Engineer: The target is a Dabb family protein from Betaproteobacteria: MAIKHIVLVKFNGEASEGKIAELSKAFAELQFKIKGITAFEAGVNESPEGLNRGLTHAFVMSFVDGAARDAYLPHEQHQAFVSNLKPYLDDVLVVDYSL

The starting minibinder is: HENDPVPNLVLSAFFDKFFAFVKKQGGGGGLNVPYSFRPEMTFKEFKKEINRIRRQIFKQLKSEEARKEFEQIEKEIDEEYEKVKRELEAAQ

Every structure and binding outcome discussed here is computed rather than measured.

Do Tyr35→Leu and Arg38→Tyr in the binder do anything to binding?

Analyst: Yes, predicted binding weakens sharply. In the starting design, strand residue Tyr35 rests on target Phe40 and Ala42, with a backbone hydrogen bond to Ala42, while loop residue Arg38 lies against target Thr38 and Ala39. The candidate has no reliable docked position. Leucine may fill the aromatic ring's space poorly, but either change could be responsible.

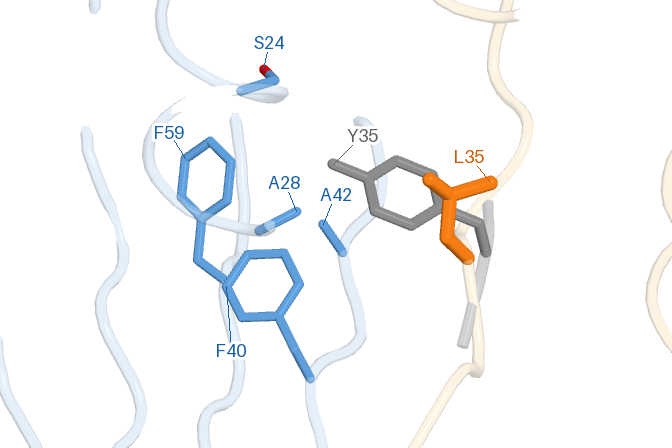
Tyr35→Leu near target Phe40 and Ala42, overlaid on the earlier pose, with the old side chain gray, the new orange and target residues blue. The close-ups each come from a single predicted structure, whose polar contacts are dashed; the text goes by what most predictions agree on, which may be fewer bonds.

Engineer: Do Pro34→Leu and Ser36→Ala weaken or strengthen binding?

Analyst: They weaken it in the prediction. Loop position 34 still only grazes target Ala42 and Gly43, and strand position 36 still meets target Glu41. Contacts don't explain the decline, though proline's rigidity may help set up the strand.

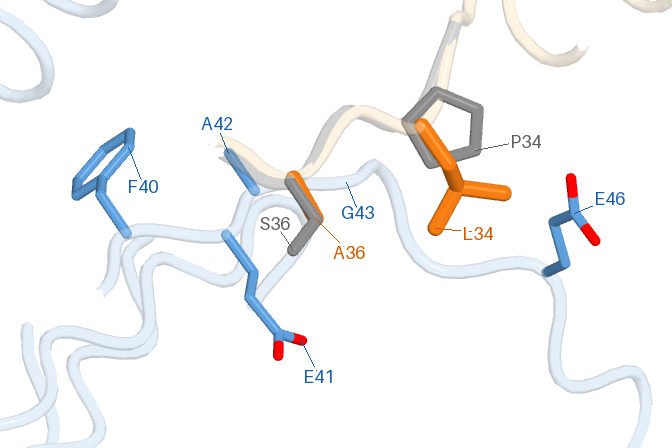
Pro34→Leu and Ser36→Ala near target Glu41, Ala42 and Gly43.

Engineer: Can a candidate with Lys23→Arg and Arg38→Leu out-bind the starting design?

Analyst: No, it is predicted to fall far short. Lys23, in the first helix, touches target Gly18, and Arg38 touches the target's strand, but the candidate finds no convincing placement. Swapping lysine for arginine keeps the charge, so suspicion leans toward losing Arg38.

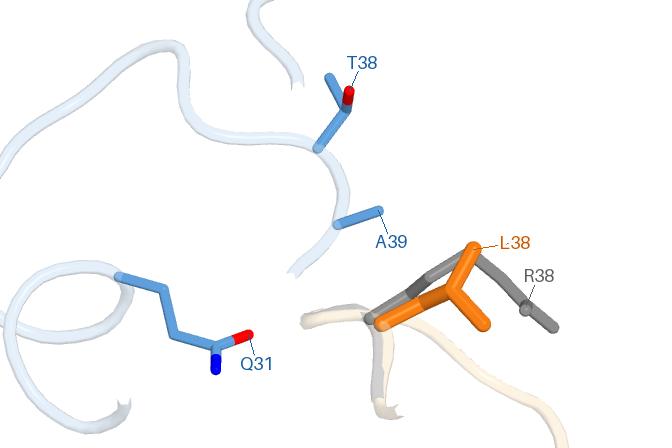
Arg38→Leu near target Gln31, Thr38 and Ala39.

Engineer: With Leu9→Glu, Leu11→Met, Gly26→Ala and Tyr35→Phe, is binding retained, exceeded or reduced?

Analyst: Predicted binding exceeds the start's, and this becomes the working design. Phe35 keeps tyrosine's contacts and adds target Ser24 and Ala28, suggesting this largely nonpolar spot suits a ring without a hydroxyl. In the first helix, Ala26 settles against target Glu17, which glycine only brushed, and Val22 gains target Ala21. Met11 meets target Phe32 as leucine did, while position 9 stays off the interface. No single change can claim the gain.

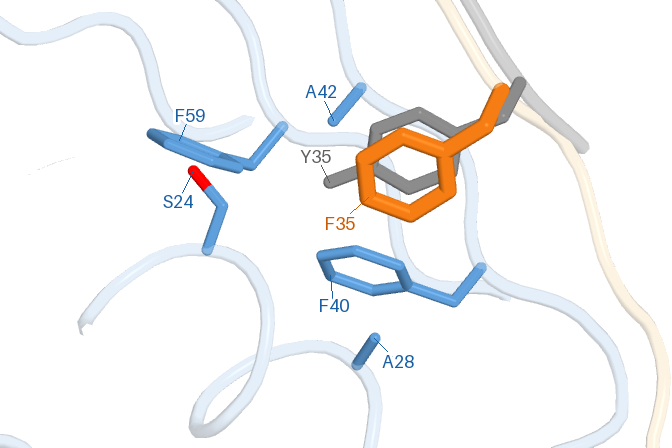
Tyr35→Phe among target Ser24, Ala28, Phe40 and Ala42.

Engineer: Do Asp16→Glu, Ala26→Tyr and Ser36→Lys affect binding?

Analyst: Yes, modelled binding drops steeply. Helix position 16 keeps its salt bridge to target Lys25 and sheds a close like-charge encounter with target Glu29. Tyr26 still touches target Glu17, and Lys36 forms a salt bridge with target Glu41, which serine only skimmed. These contacts look favorable and leave the loss unexplained.

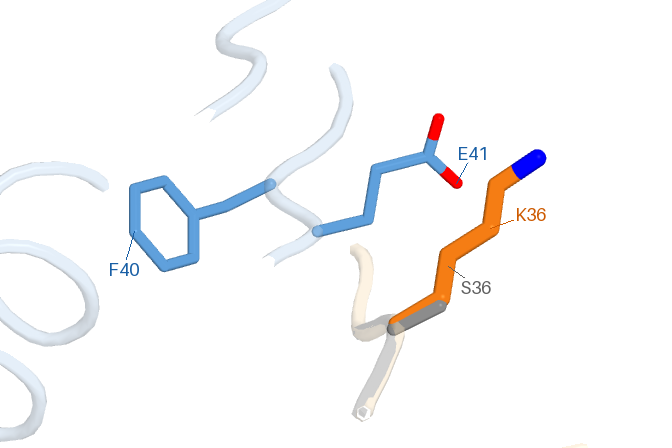
Ser36→Lys beside target Phe40 and Glu41.

Engineer: Which way do Gly27→Asp, Glu40→Asp and Lys68→Glu move binding?

Analyst: They strengthen predicted binding, and all three enter the working design. Position 27 in the first helix loses its backbone hydrogen bond to target Glu17, while loop position 40 and third-helix position 68 have no lasting target contact before or after. Binder Lys23, however, gains a salt bridge with target Glu22, so the benefit may be indirect.

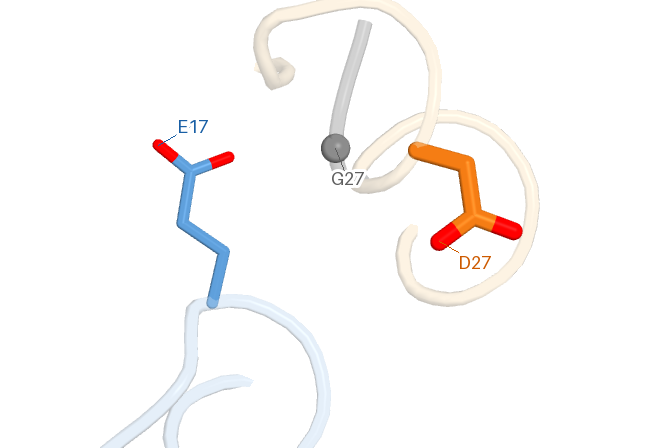
Gly27→Asp near target Glu17.

Engineer: Can Phe15→Tyr, Phe37→Trp and Arg38→Val beat the working design?

Analyst: No, computed binding falls far short. The candidate has no dependable bound arrangement. Previously, helix residue Phe15 lies against target Ala28, Glu29 and Phe32, strand residue Phe37 pairs its backbone with target Phe40, and Arg38 touches target Ala39. Larger rings might crowd these sites, but the effects can't be separated.

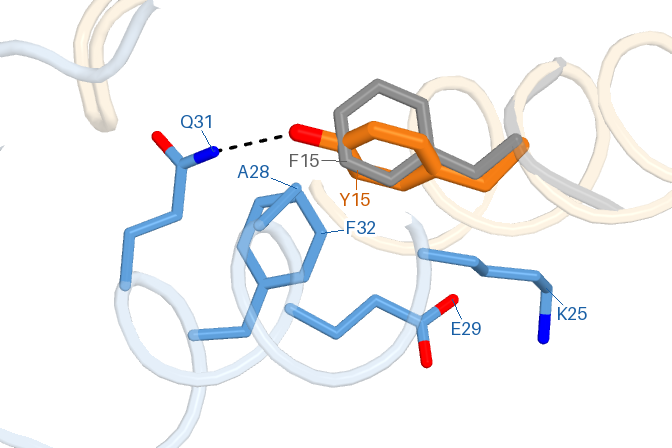
Phe15→Tyr near target Ala28, Glu29 and Phe32.

Engineer: Does a candidate with Phe15→Tyr, Gly29→Asn and Ser36→Val retain, exceed or fall short of the working design's binding?

Analyst: It falls well short in the prediction, with its docking uncertain. Loop residue Gly29 only skirts target Glu17, and Ser36 lightly touches target Phe40 and Glu41. Tyr15 is a recurring suspect, though glycine may also permit a loop shape that asparagine resists.

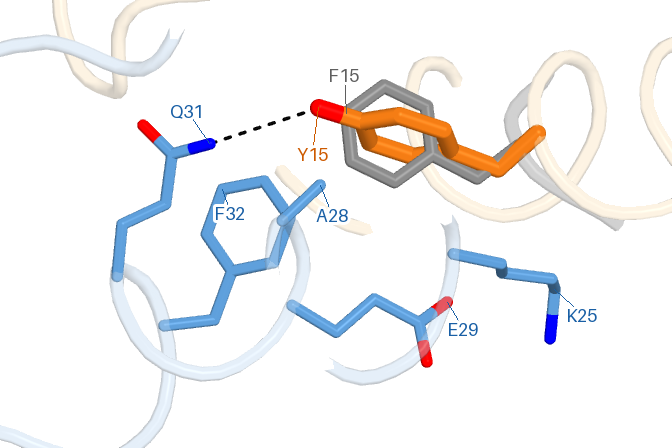
Phe15→Tyr near target Lys25, Ala28, Gln31 and Phe32.

Engineer: Do Phe19→Tyr, Leu31→Val, Phe37→Ile and Pro39→Asp make any difference?

Analyst: Yes, expected binding is much weaker. In the working design, helix residue Phe19 covers target Ala21, Ser24 and Lys25, and Phe37 pairs with the target's strand. In the loops, Leu31 brushes target Glu17 and Pro39 meets target Gln31 and Thr38. The candidate has no trustworthy placement, perhaps because both helix and strand contacts are disturbed.

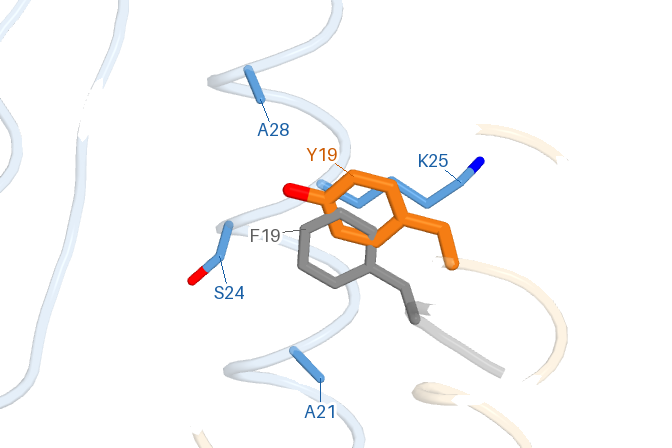
Phe19→Tyr near target Ala21, Ser24, Lys25 and Ala28.

Engineer: Is binding weaker or stronger with Phe15→Gly, Ala26→Leu, Phe37→Trp and Arg38→Ala?

Analyst: Far weaker, by prediction. No clear docking emerges. Glycine removes the ring covering target Ala28 and Phe32 and tends to loosen helices. The other changes add bulk beside target Glu17 and in the binder's strand, and shorten the side chain touching target Ala39. Any could contribute.

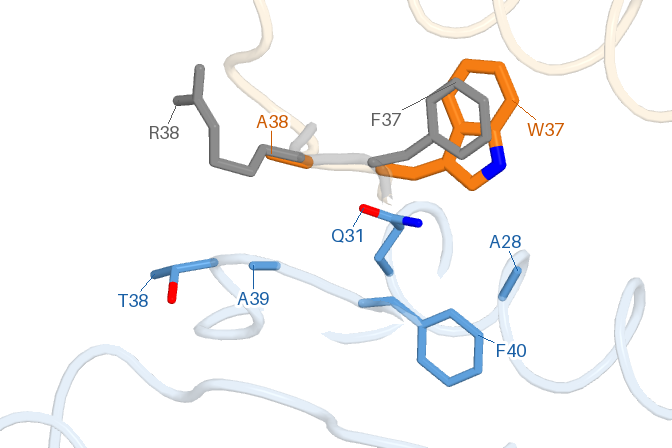
Phe37→Trp and Arg38→Ala near target Thr38, Ala39 and Phe40, overlaid on the earlier pose.

Engineer: Can Ile50→Leu with Arg54→Ala outdo the working design?

Analyst: No, its predicted binding is far poorer. Both positions sit in the second helix, with no stable target contact before or after, yet binder Val22 loses target Ala21. They may support the fold that positions the first helix.

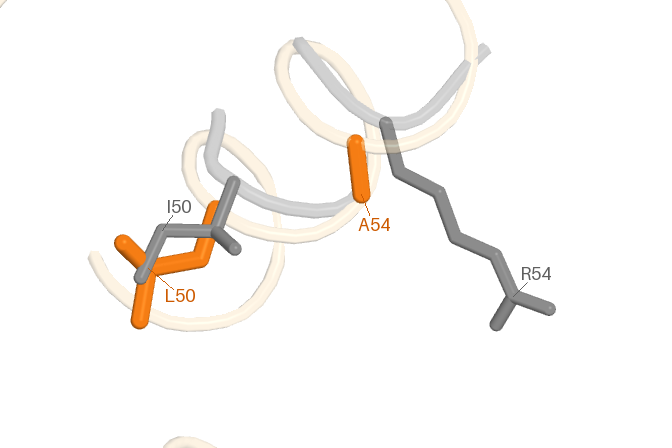
Ile50→Leu and Arg54→Ala, with no target residue close enough to draw.

Engineer: Do Ser12→Met and Gly28→Glu match, exceed or trail the working design?

Analyst: They exceed it in computed binding, and both are carried forward. Ser12 in the first helix hardly reaches target Glu29 and Phe32, whereas Met12 packs against Phe32, a plausible partner for its flexible, nonpolar side chain. Position 28 stays clear of the target, but glutamate may steady the helix better than glycine, so either could help.

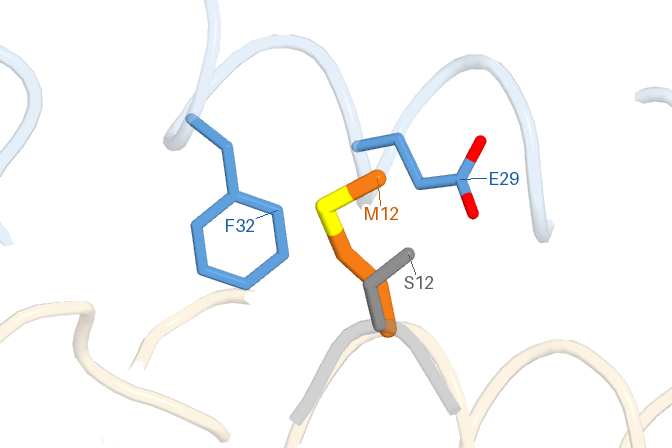
Ser12→Met beside target Glu29 and Phe32.

Engineer: Do Lys23→Tyr and Arg38→Tyr alter binding?

Analyst: Yes, they greatly weaken predicted binding. Tyr23 keeps target Gly18 but loses the salt bridge to target Glu22, while Tyr38 still touches target Ala39. Binder Asn32 gains a hydrogen bond to target Glu46, and Pro39 gains contact with target Gln31. Removing two positive charges near an acidic surface may outweigh those additions.

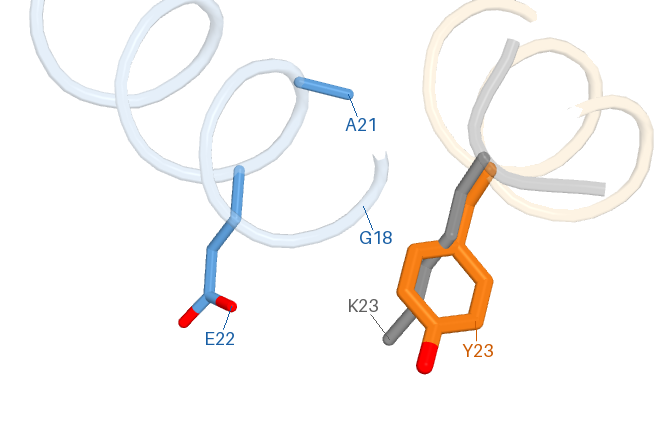
Lys23→Tyr near target Gly18, Ala21 and Glu22.

Engineer: Do Phe15→Tyr, Gly29→Lys and Val33→Met help or hurt?

Analyst: They hurt modelled binding badly. Tyr15 keeps phenylalanine's contacts and adds a hydrogen bond to target Gln31. In the loop, position 29 remains off the target and Met33 newly grazes target Ala42. Binder Asn32 gains hydrogen bonds to target Val44's backbone and Glu46, and Pro39 meets target Gln31. The contacts don't account for the drop, but every Tyr15 candidate so far fares poorly.

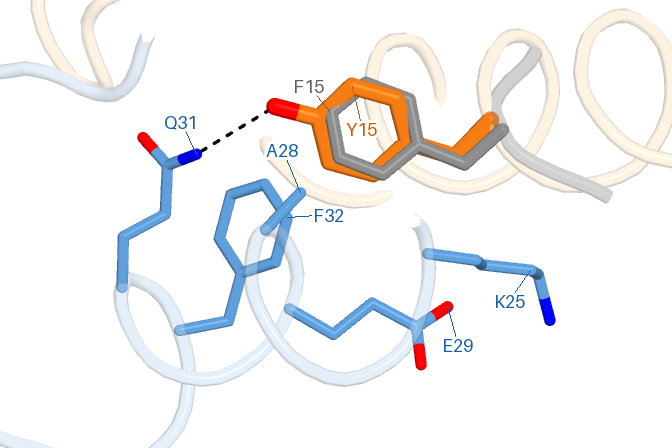
Phe15→Tyr beside target Ala28, Gln31 and Phe32.

Engineer: Can Met11→Ile, Met12→Gly and Pro34→Val bind better than the working design?

Analyst: No, the prediction falls short. Ile11 keeps target Phe32, but Gly12 loses it. Val34 skims target Ala42 and Gly43 as proline does. Binder Pro39 gains target Gln31, while Phe35 loses target Ala28. Thinner nonpolar packing is a plausible cause.

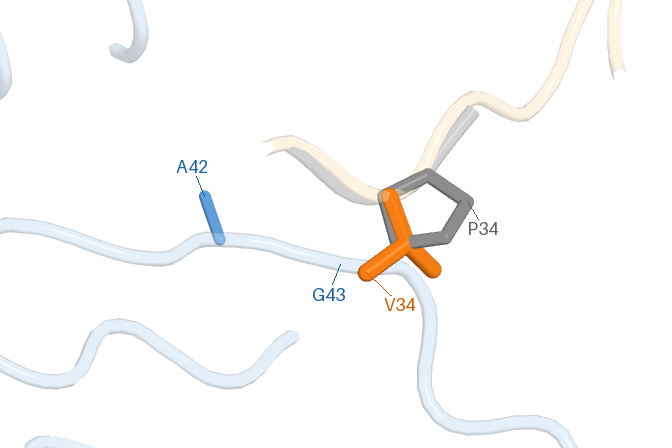
Pro34→Val near target Ala42 and Gly43.

Engineer: With Gly29→Asp and Phe37→Arg, does binding hold, rise or fall?

Analyst: Predicted binding falls a long way, and the candidate has no credible docked position. Gly29 has no lasting target contact to lose, while Phe37 pairs with target Phe40 through its backbone. Arginine could in principle make that bond too, so the ring may matter for holding the strand in place, or the loop may need its glycine.

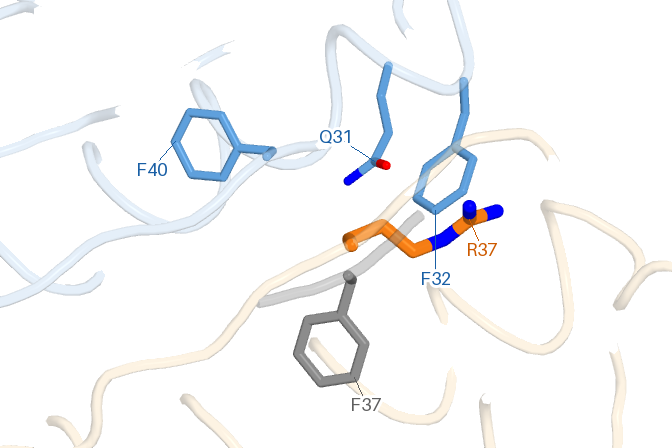
Phe37→Arg near target Gln31, Phe32 and Phe40, overlaid on the earlier pose.

Engineer: Which design comes out best?

Analyst: The working design carrying Leu9→Glu, Leu11→Met, Ser12→Met, Gly26→Ala, Gly27→Asp, Gly28→Glu, Tyr35→Phe, Glu40→Asp and Lys68→Glu. Its interface is modelled confidently, and its predicted binding is far better than the start's: HENDPVPNEVMMAFFDKFFAFVKKQADEGGLNVPFSFRPDMTFKEFKKEINRIRRQIFKQLKSEEAREEFEQIEKEIDEEYEKVKRELEAAQ

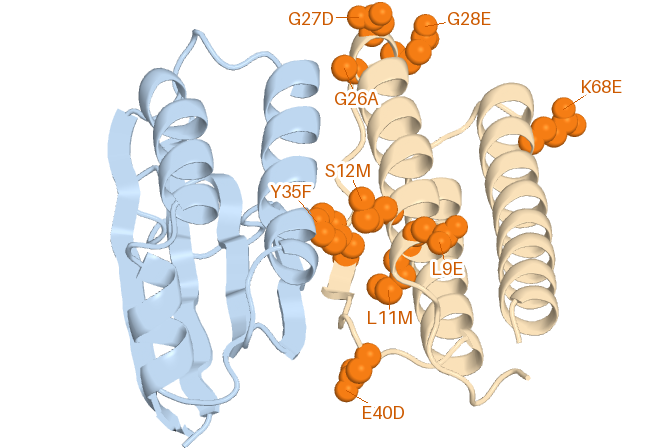
The final complex, with the target pale blue, the binder pale orange and side chains differing from the start as orange spheres.

Engineer: What does this target want from a binder?

Analyst: The predictions favor a helix along the target's helical face and a strand paired with its strand. On the binder's helix, Asn8, Met11, Met12 and Phe15 gather around target Phe32, while Phe19 and Val22 cover target Ala21 and small Ala26 meets target Glu17. Charges flank this mostly nonpolar face, with binder Asp16 pairing with target Lys25 and binder Lys23 with target Glu22.

On the binder's strand, phenylalanines are favored at 35 and 37, whose backbones bond to target Ala42 and Phe40. Phe35 also reaches target Ala28, linking the two surfaces.

The predictions argue against tyrosine at binder position 15, bulk at 26, and replacing Gly29, Pro34, Ser36, Phe37 or Arg38, although these changes always come with others. They also favor keeping the Ile50 and Arg54 pair behind the interface. An extra salt bridge or hydrogen bond does not by itself mean better predicted binding.